# Fitting a Minibinder to an Acyl Carrier Protein

How does a small helical protein grip a surface where oily and polar groups lie side by side? Aromatic and aliphatic side chains favor burial, while hydroxyls, backbone groups and charges need new partners when they lose their water. This is the problem posed by our target, an acyl carrier protein from Streptomyces.

Target sequence: MSDTRAAAEEIVAGSWERHTGMPPAADSNFFADGGTSVGMIRLVQDIGDGLGVALEFADVYAVETYAELCGLIGAQRAATDSPGRTSLRGSA

Starting minibinder, 87 residues: SVRAVERFIDNVSDAFFAGKMDDVLREIDKMDKVFKAIGSEKGRLLLRILRRQLKYLHDDVEDEELKELAAKFSLEYIKFHLKKILQ

Predicted structure:
Amino acid sequence: MSDTRAAAEEIVAGSWERHTGMPPAADSNFFADGGTSVGMIRLVQDIGDGLGVALEFADVYAVETYAELCGLIGAQRAATDSPGRTSLRGSA
Amino acid sequence: SVRAVERFIDNVSDAFFAGKMDDVLREIDKMDKVFKAIGSEKGRLLLRILRRQLKYLHDDVEDEELKELAAKFSLEYIKFHLKKILQ
Repeated sequence: MSDTRAAAEEIVAGSWERHTGMPPAADSNFFADGGTSVGMIRLVQDIGDGLGVALEFADVYAVETYAELCGLIGAQRAATDSPGRTSLRGSA
Repeated sequence: SVRAVERFIDNVSDAFFAGKMDDVLREIDKMDKVFKAIGSEKGRLLLRILRRQLKYLHDDVEDEELKELAAKFSLEYIKFHLKKILQ
């Protein structure tokens, strides 16, 4: 699986469209575009399967727009890419 | 107020998981009048989303475990964004 930014965005946008019936724009809201909470659970699963990013639902419900979702995914990918750094809370 | 939103979500959650959909819809209508009075179209949209999602889950989702997870997500999502409007 590609982990380039463009391939990641295609996976996220594709899953969004599958579960809403509409391609996302930056300010799109998943539920206003016809998505369901079941669809959102599936979207999170698709992101995990396709990108290896395990999103927490507590972080996901704070997301309002597609752009914010992409930002959350990017932040989680960056955090995953830095486990070689000793950046854990309380590190000695 | 932010506390009113938290109480609203608790009341809707209790009613939904008790299977009392008339109570769910009544609670949503009461809160809709609040957001109408303050002129918040975004709040009213969020309440329409919540109504749609909970009715769908009650009527169309047979998997109780999935229904519970999806309902809890909807309730937390709407709570977060309604509170944000009132800040």

All structures and binding outcomes here come from computational prediction, and none is measured.

The binder meets the target with helices 3 and 4. Each variant is compared with the parent sequence, meaning the best design so far.

## Y to F at position 56 and Y to D at position 77

Problem: What happens when one binder tyrosine loses its hydroxyl and another becomes a small acid?

Solution: The modelled interface deteriorates severely. In the parent sequence, binder Y56 rests against target T36, while binder Y77 hydrogen-bonds to target N29 and lies against target F31 and Y61. The variant cannot be placed reliably. A charge beside those rings is plausibly costly, but the two effects cannot be separated. Neither substitution is kept.

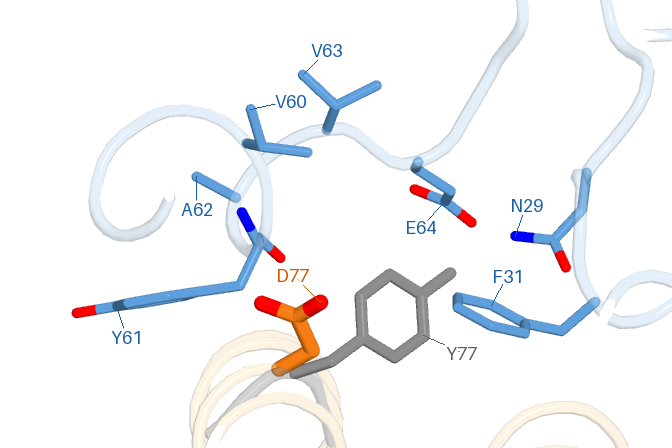
Y to D at position 77, laid onto the parent's pose, with the old side chain gray, the new one orange, and target residues including N29, F31 and Y61 blue. Dashes in these pictures mark polar contacts in a single prediction; the text goes by what most predictions agree on, which may be fewer bonds.

## R to Q at position 7

Problem: Does removing a positive charge from binder helix 1 matter?

Solution: Predicted affinity is essentially unchanged. Neither arginine nor glutamine keeps in contact with the target, so the charge probably has little role in recognition. R7 stays.

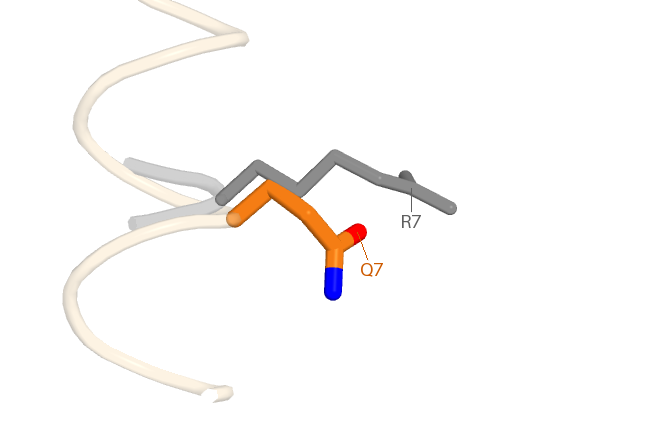
R to Q at position 7, with no target residue near enough to draw.

## K to I at position 42

Problem: What follows when a lysine on binder helix 3 becomes a branched hydrocarbon?

Solution: Predicted affinity decreases sharply. Binder K42 forms a salt bridge with target E64, whereas isoleucine finds no lasting partner. It has neither lysine's reach nor its charge, and the lost pairing is the likely cause. K42 is retained.

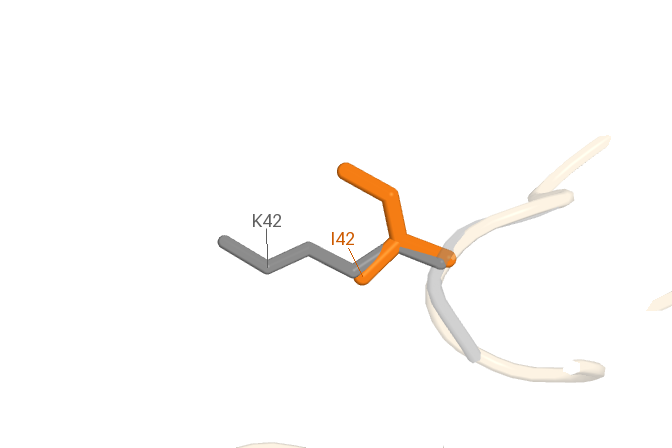
K to I at position 42, with the old binder laid onto the new pose and no target residue close enough to show.

## L to M at position 75

Problem: How does binder helix 4 respond to a more flexible hydrophobic side chain here?

Solution: The modelled interface holds steady. Although this helix carries much of the interface, neither residue at position 75 engages the target consistently. The parent sequence stands.

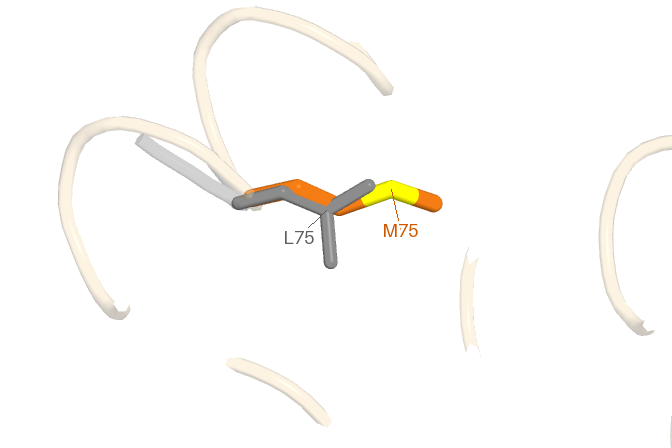
L to M at position 75, with no target residue in drawing range.

## Y to W at position 77

Problem: What does a larger aromatic ring do at this binder position?

Solution: Predicted affinity decreases. Tryptophan still lies against target F31 and Y61, but the hydrogen bond to target N29 gives way to one with the backbone of target V63. Binder Q53 also gains contact with target F31. These additions apparently fail to replace tyrosine's fit and its bond, so Y77 stays.

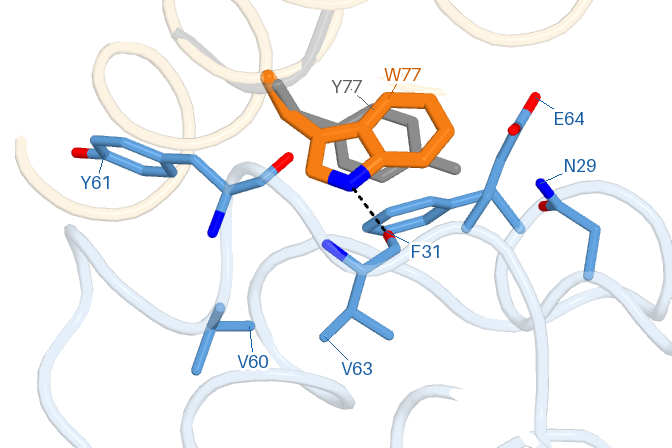
Y to W at position 77, among target residues including N29, F31, Y61 and V63.

## K to N at position 42 and Y to M at position 77

Problem: Suppose the binder's lysine becomes a short amide and its tyrosine a flexible thioether. What results?

Solution: The modelled interface deteriorates greatly. Binder M77 preserves contact with target F31 and Y61 but lacks the hydrogen bond to target N29, and binder N42 loses the salt bridge to target E64. Either loss could contribute, and both substitutions are discarded.

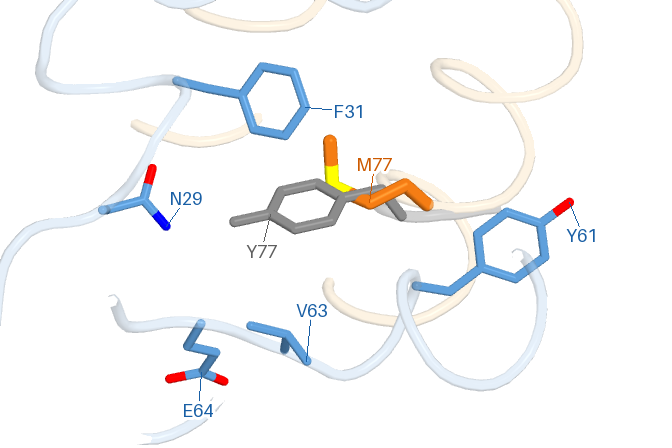
Y to M at position 77, near target N29, F31 and Y61.

## Q to K at position 53 and L to I at position 66

Problem: What comes of adding a positive charge to helix 3 while shifting a side-chain branch on helix 4?

Solution: There is a large decrease in predicted affinity. In the parent sequence, binder Q53 hydrogen-bonds to the backbone of target G35 and S37 and touches target T36, while binder L66 meets target V38. No dependable arrangement emerges for the variant. Lysine can donate hydrogen bonds but cannot accept them, which may suit this backbone poorly, though isoleucine could share the blame. Neither is kept.

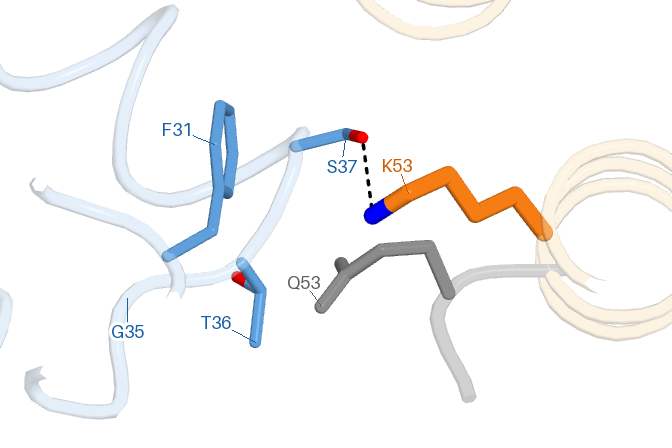
Q to K at position 53, beside target F31, G35, T36 and S37.

## Y to G at position 77

Problem: What if this binder position has no side chain at all?

Solution: Predicted affinity decreases steeply. Glycine only grazes target Y61, giving up tyrosine's contacts with target N29 and F31. The change also spreads: binder A70 loses its backbone hydrogen bond to target S37, and binder F73 loses target F31, although binder Y56 gains target V38. The tyrosine seems to help seat the whole helix, which glycine may also loosen. Y77 remains.

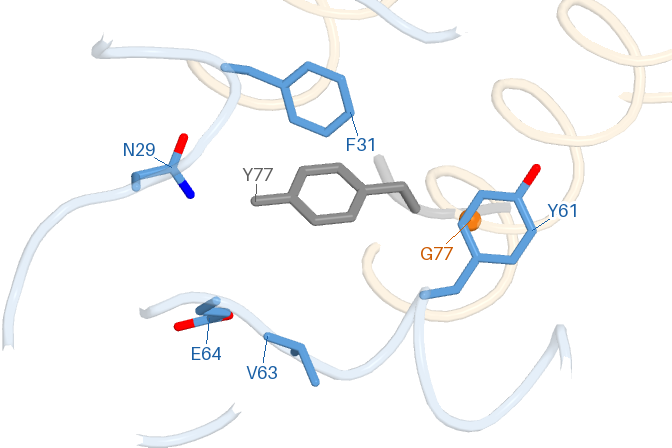
Y to G at position 77, with target N29, F31 and Y61 among the residues shown.

## A to F at position 70

Problem: How does the binder fare when a methyl group on helix 4 gains a phenyl ring?

Solution: The modelled interface deteriorates drastically. Binder A70 sits against target S37 and V38, close enough for its backbone to hydrogen-bond to that serine. With phenylalanine, the binder has no trustworthy placement, suggesting that there is too little room for a ring. Alanine stays.

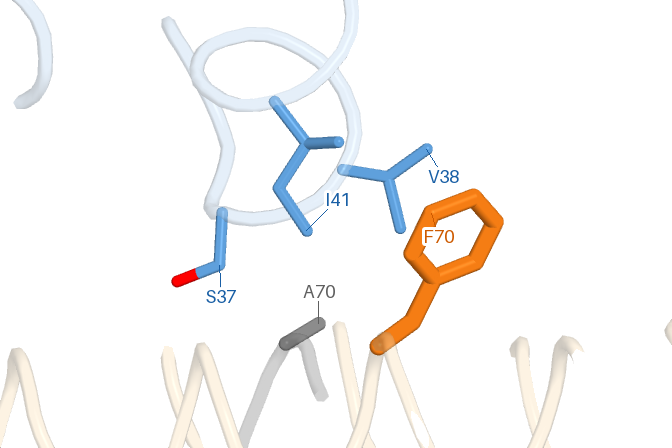
A to F at position 70, facing target S37, V38 and I41.

## Y to W at position 56 and L to G at position 66

Problem: One binder side chain grows and another disappears. What is the net effect?

Solution: Predicted affinity decreases by a wide margin. Binder Y56 and L66 originally cover target T36 and V38, respectively, but the variant's position is too uncertain to assign contacts. Tryptophan may crowd the surface, or glycine may leave a gap and weaken its helix. The pair is dropped.

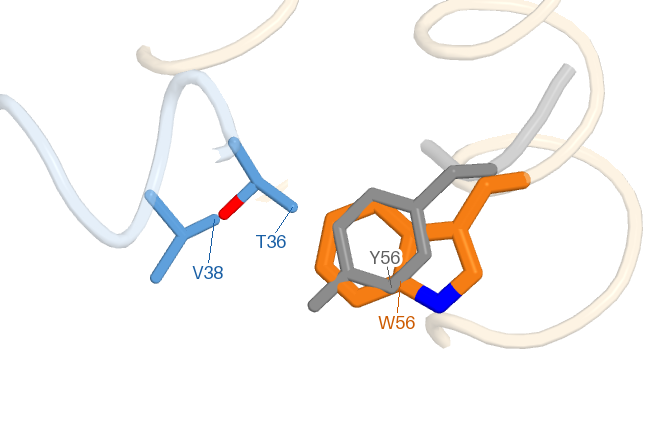
Y to W at position 56, next to target T36 and V38.

## L to F at position 50

Problem: What changes when a leucine on binder helix 3 becomes aromatic?

Solution: The modelled interface improves. Neither residue makes sustained contact with the target, so the contacts do not explain the gain. Phenylalanine might adjust packing within the binder, but that is conjecture. F50 enters the parent sequence.

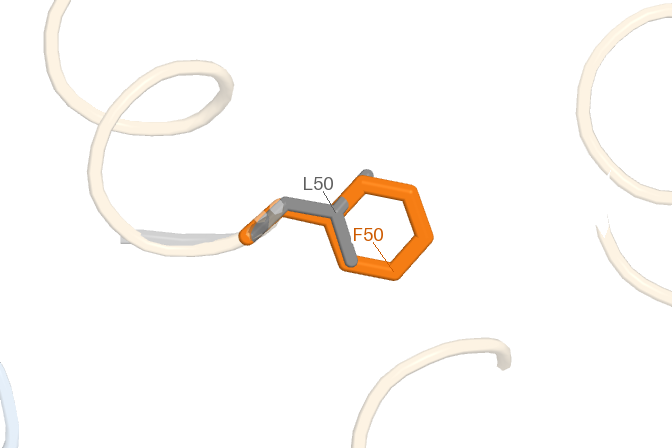
L to F at position 50, with no target residue close enough to appear.

## I to E at position 49 and A to S at position 70

Problem: What is the effect of making two nonpolar binder positions polar?

Solution: Predicted affinity decreases. In the current parent sequence, binder I49 lies against target F31 and A32, which glutamate merely brushes. Binder S70 preserves alanine's contacts with target S37 and V38. Lost hydrophobic packing at position 49 is therefore the likelier cause, although neither substitution is tested alone. Both are set aside.

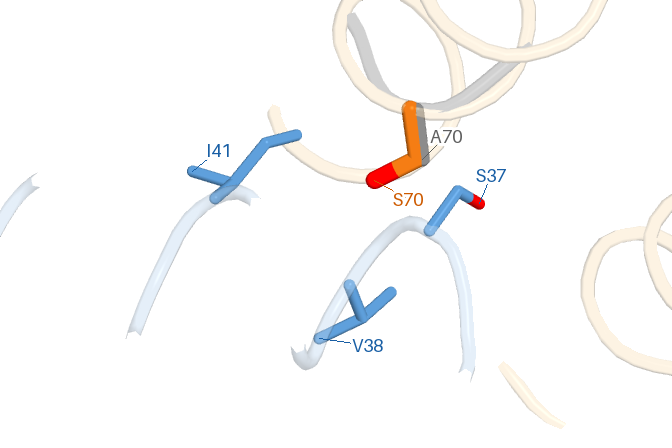
A to S at position 70, alongside target S37, V38 and I41.

## Q to D at position 53

Problem: What happens when the binder's neutral amide becomes a shorter, negatively charged side chain?

Solution: Predicted affinity increases. Aspartate gives up glutamine's contacts with target G35 and T36 and concentrates on target S37, hydrogen-bonding to both its backbone and its side chain. A carboxylate can accept bonds from a backbone NH and a hydroxyl together, which plausibly explains the fit.

The neighbors adjust too. Binder R52 gains contact with target G34 and a hydrogen bond to the backbone of target G35, and binder Y56 reaches target V38. Binder S74 loses its hydrogen bond to target S37. D53 is carried forward.

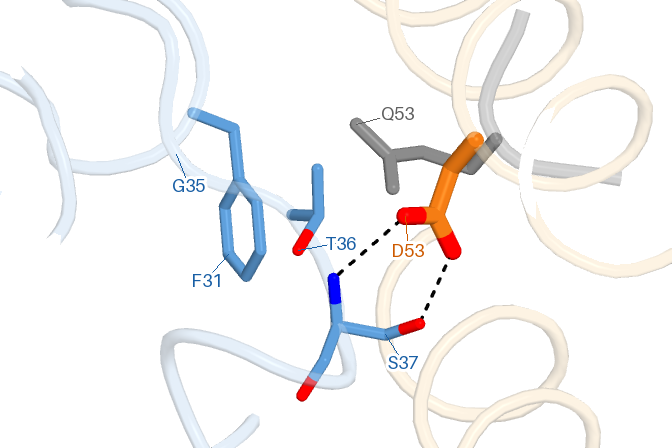
Q to D at position 53, with target F31, G35, T36 and S37.

## S to M at position 74 and L to M at position 75

Problem: What do two adjacent methionines do on binder helix 4?

Solution: The modelled interface improves. Binder S74 now scarcely reaches target S37, whereas M74 settles against both target F31 and S37. Binder A70 loses its backbone hydrogen bond to target S37, and binder M75 has no regular target partner. Because the substitution at position 75 is neutral alone in an earlier parent sequence, the new packing at position 74 probably supplies the gain. Both methionines are kept.

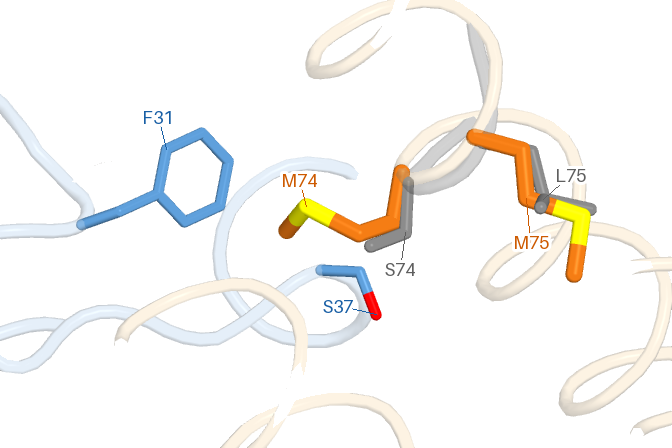
S to M at position 74 and L to M at position 75, with target F31 and S37.

## L to Y at position 66 and Y to F at position 77

Problem: The binder gains a phenol at one position and loses a hydroxyl at another. Where does the balance fall?

Solution: The modelled interface deteriorates. Binder Y66 keeps leucine's contact with target V38, adds target I41 and hydrogen-bonds to target R42. Binder F77 still meets target F31 and Y61 but loses the hydrogen bond to target N29. That loss fits the other results at position 77, although a cost from the bulkier Y66 cannot be excluded. Neither substitution is adopted.

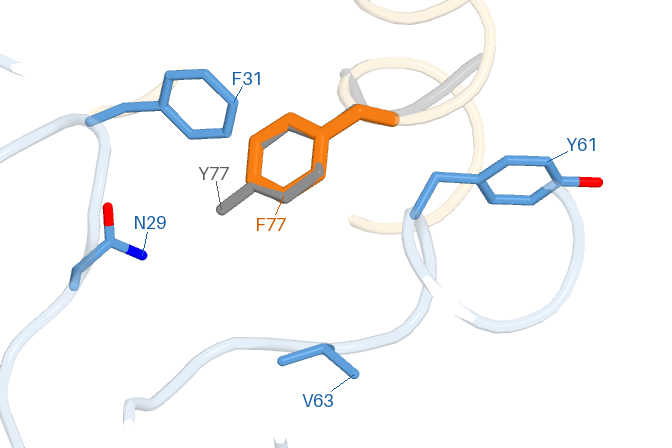
Y to F at position 77, beside target N29, F31, Y61 and V63.

## L to E at position 69

Problem: How does an acid compare with leucine at this point on binder helix 4?

Solution: Predicted affinity stays about level. Both residues lean on target I41. Glutamate's methylene groups may provide that contact while its charge remains in water. The parent sequence keeps L69.

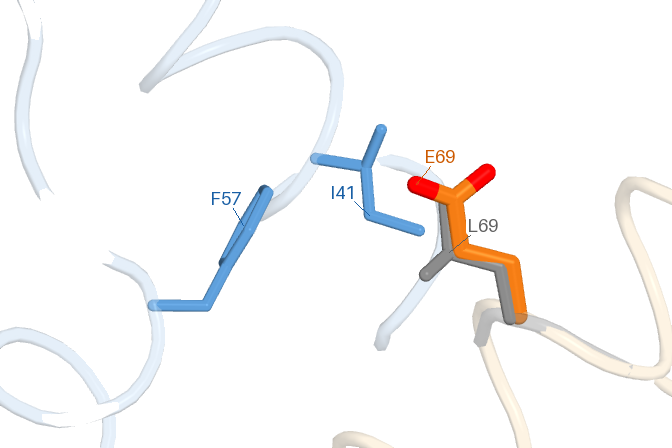
L to E at position 69, near target I41 and F57.

## V to I at position 34

Problem: Does an extra carbon on binder helix 2 make a difference?

Solution: The modelled interface is much the same. Neither side chain has a persistent target contact, and the fold presumably accommodates either. V34 remains.

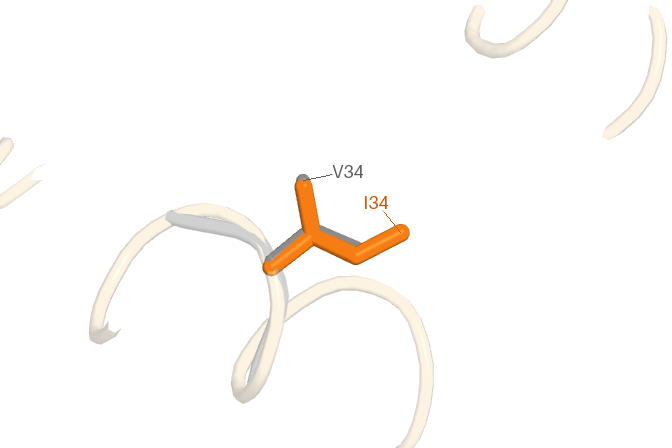
V to I at position 34, with no target residue near enough to show.

## K to E at position 30

Problem: What does reversing a charge on binder helix 2 do?

Solution: Predicted affinity hardly moves. Neither lysine nor glutamate steadily engages the target, which probably explains the tolerance. The substitution is not carried forward.

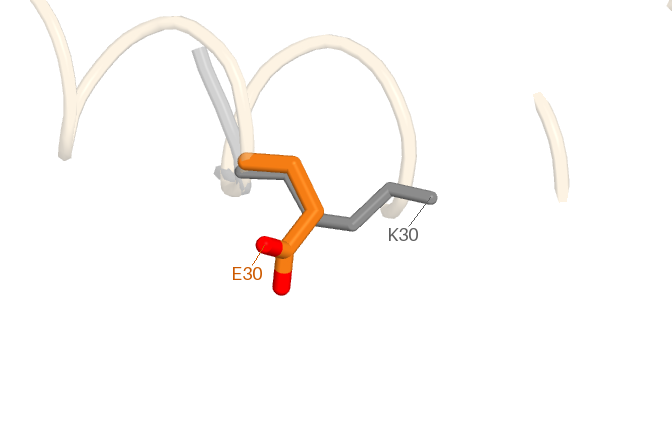
K to E at position 30, with no target residue within drawing distance.

## What this target wants from a binder

The best design overall carries L to F at position 50, Q to D at position 53, S to M at position 74 and L to M at position 75. Its predicted affinity increases greatly over the start, and its interface is modelled with confidence.

Final sequence: SVRAVERFIDNVSDAFFAGKMDDVLREIDKMDKVFKAIGSEKGRLLLRIFRRDLKYLHDDVEDEELKELAAKFMMEYIKFHLKKILQ

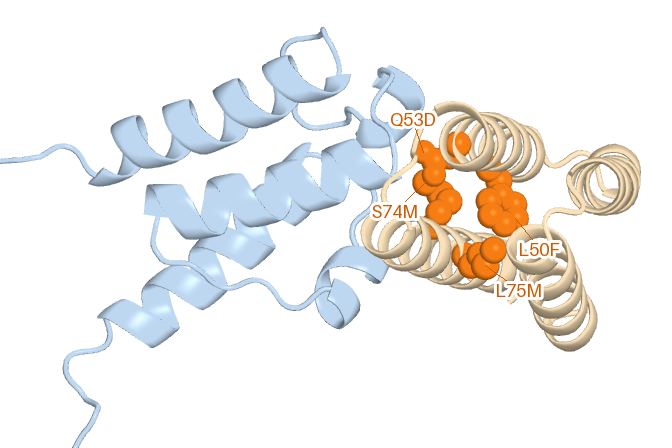
The whole final complex, with the target pale blue, the binder pale orange, and side chains that differ from the start as orange spheres.

The predictions favor a hydrophobic center around target F31 and Y61. Binder F73, never varied here, touches both rings along with target M40, F57 and V60. Binder I49 and M74 add nonpolar cover for target F31, while binder E76, F80 and H81 line the region around target Y61 and A62. Away from direct contact, phenylalanine is preferred to leucine at binder position 50.

Around that center, they favor well-matched polar partners: tyrosine at binder position 77 to combine ring packing with a bond to target N29, lysine at 42 for target E64, and aspartate at 53 for target S37. Binder R52 adds hydrogen bonds to the target backbone. Near target T36 to V38, the preferred arrangement is a small residue at binder position 70, accompanied by binder Y56 and L66.

The predictions argue against a bulky ring at binder position 70, removing the charge at 42, or replacing the tyrosine at 77. With less certainty, because these come from paired substitutions, they also discourage an acid at 49, lysine at 53, and the replacements tried at 56 and 66.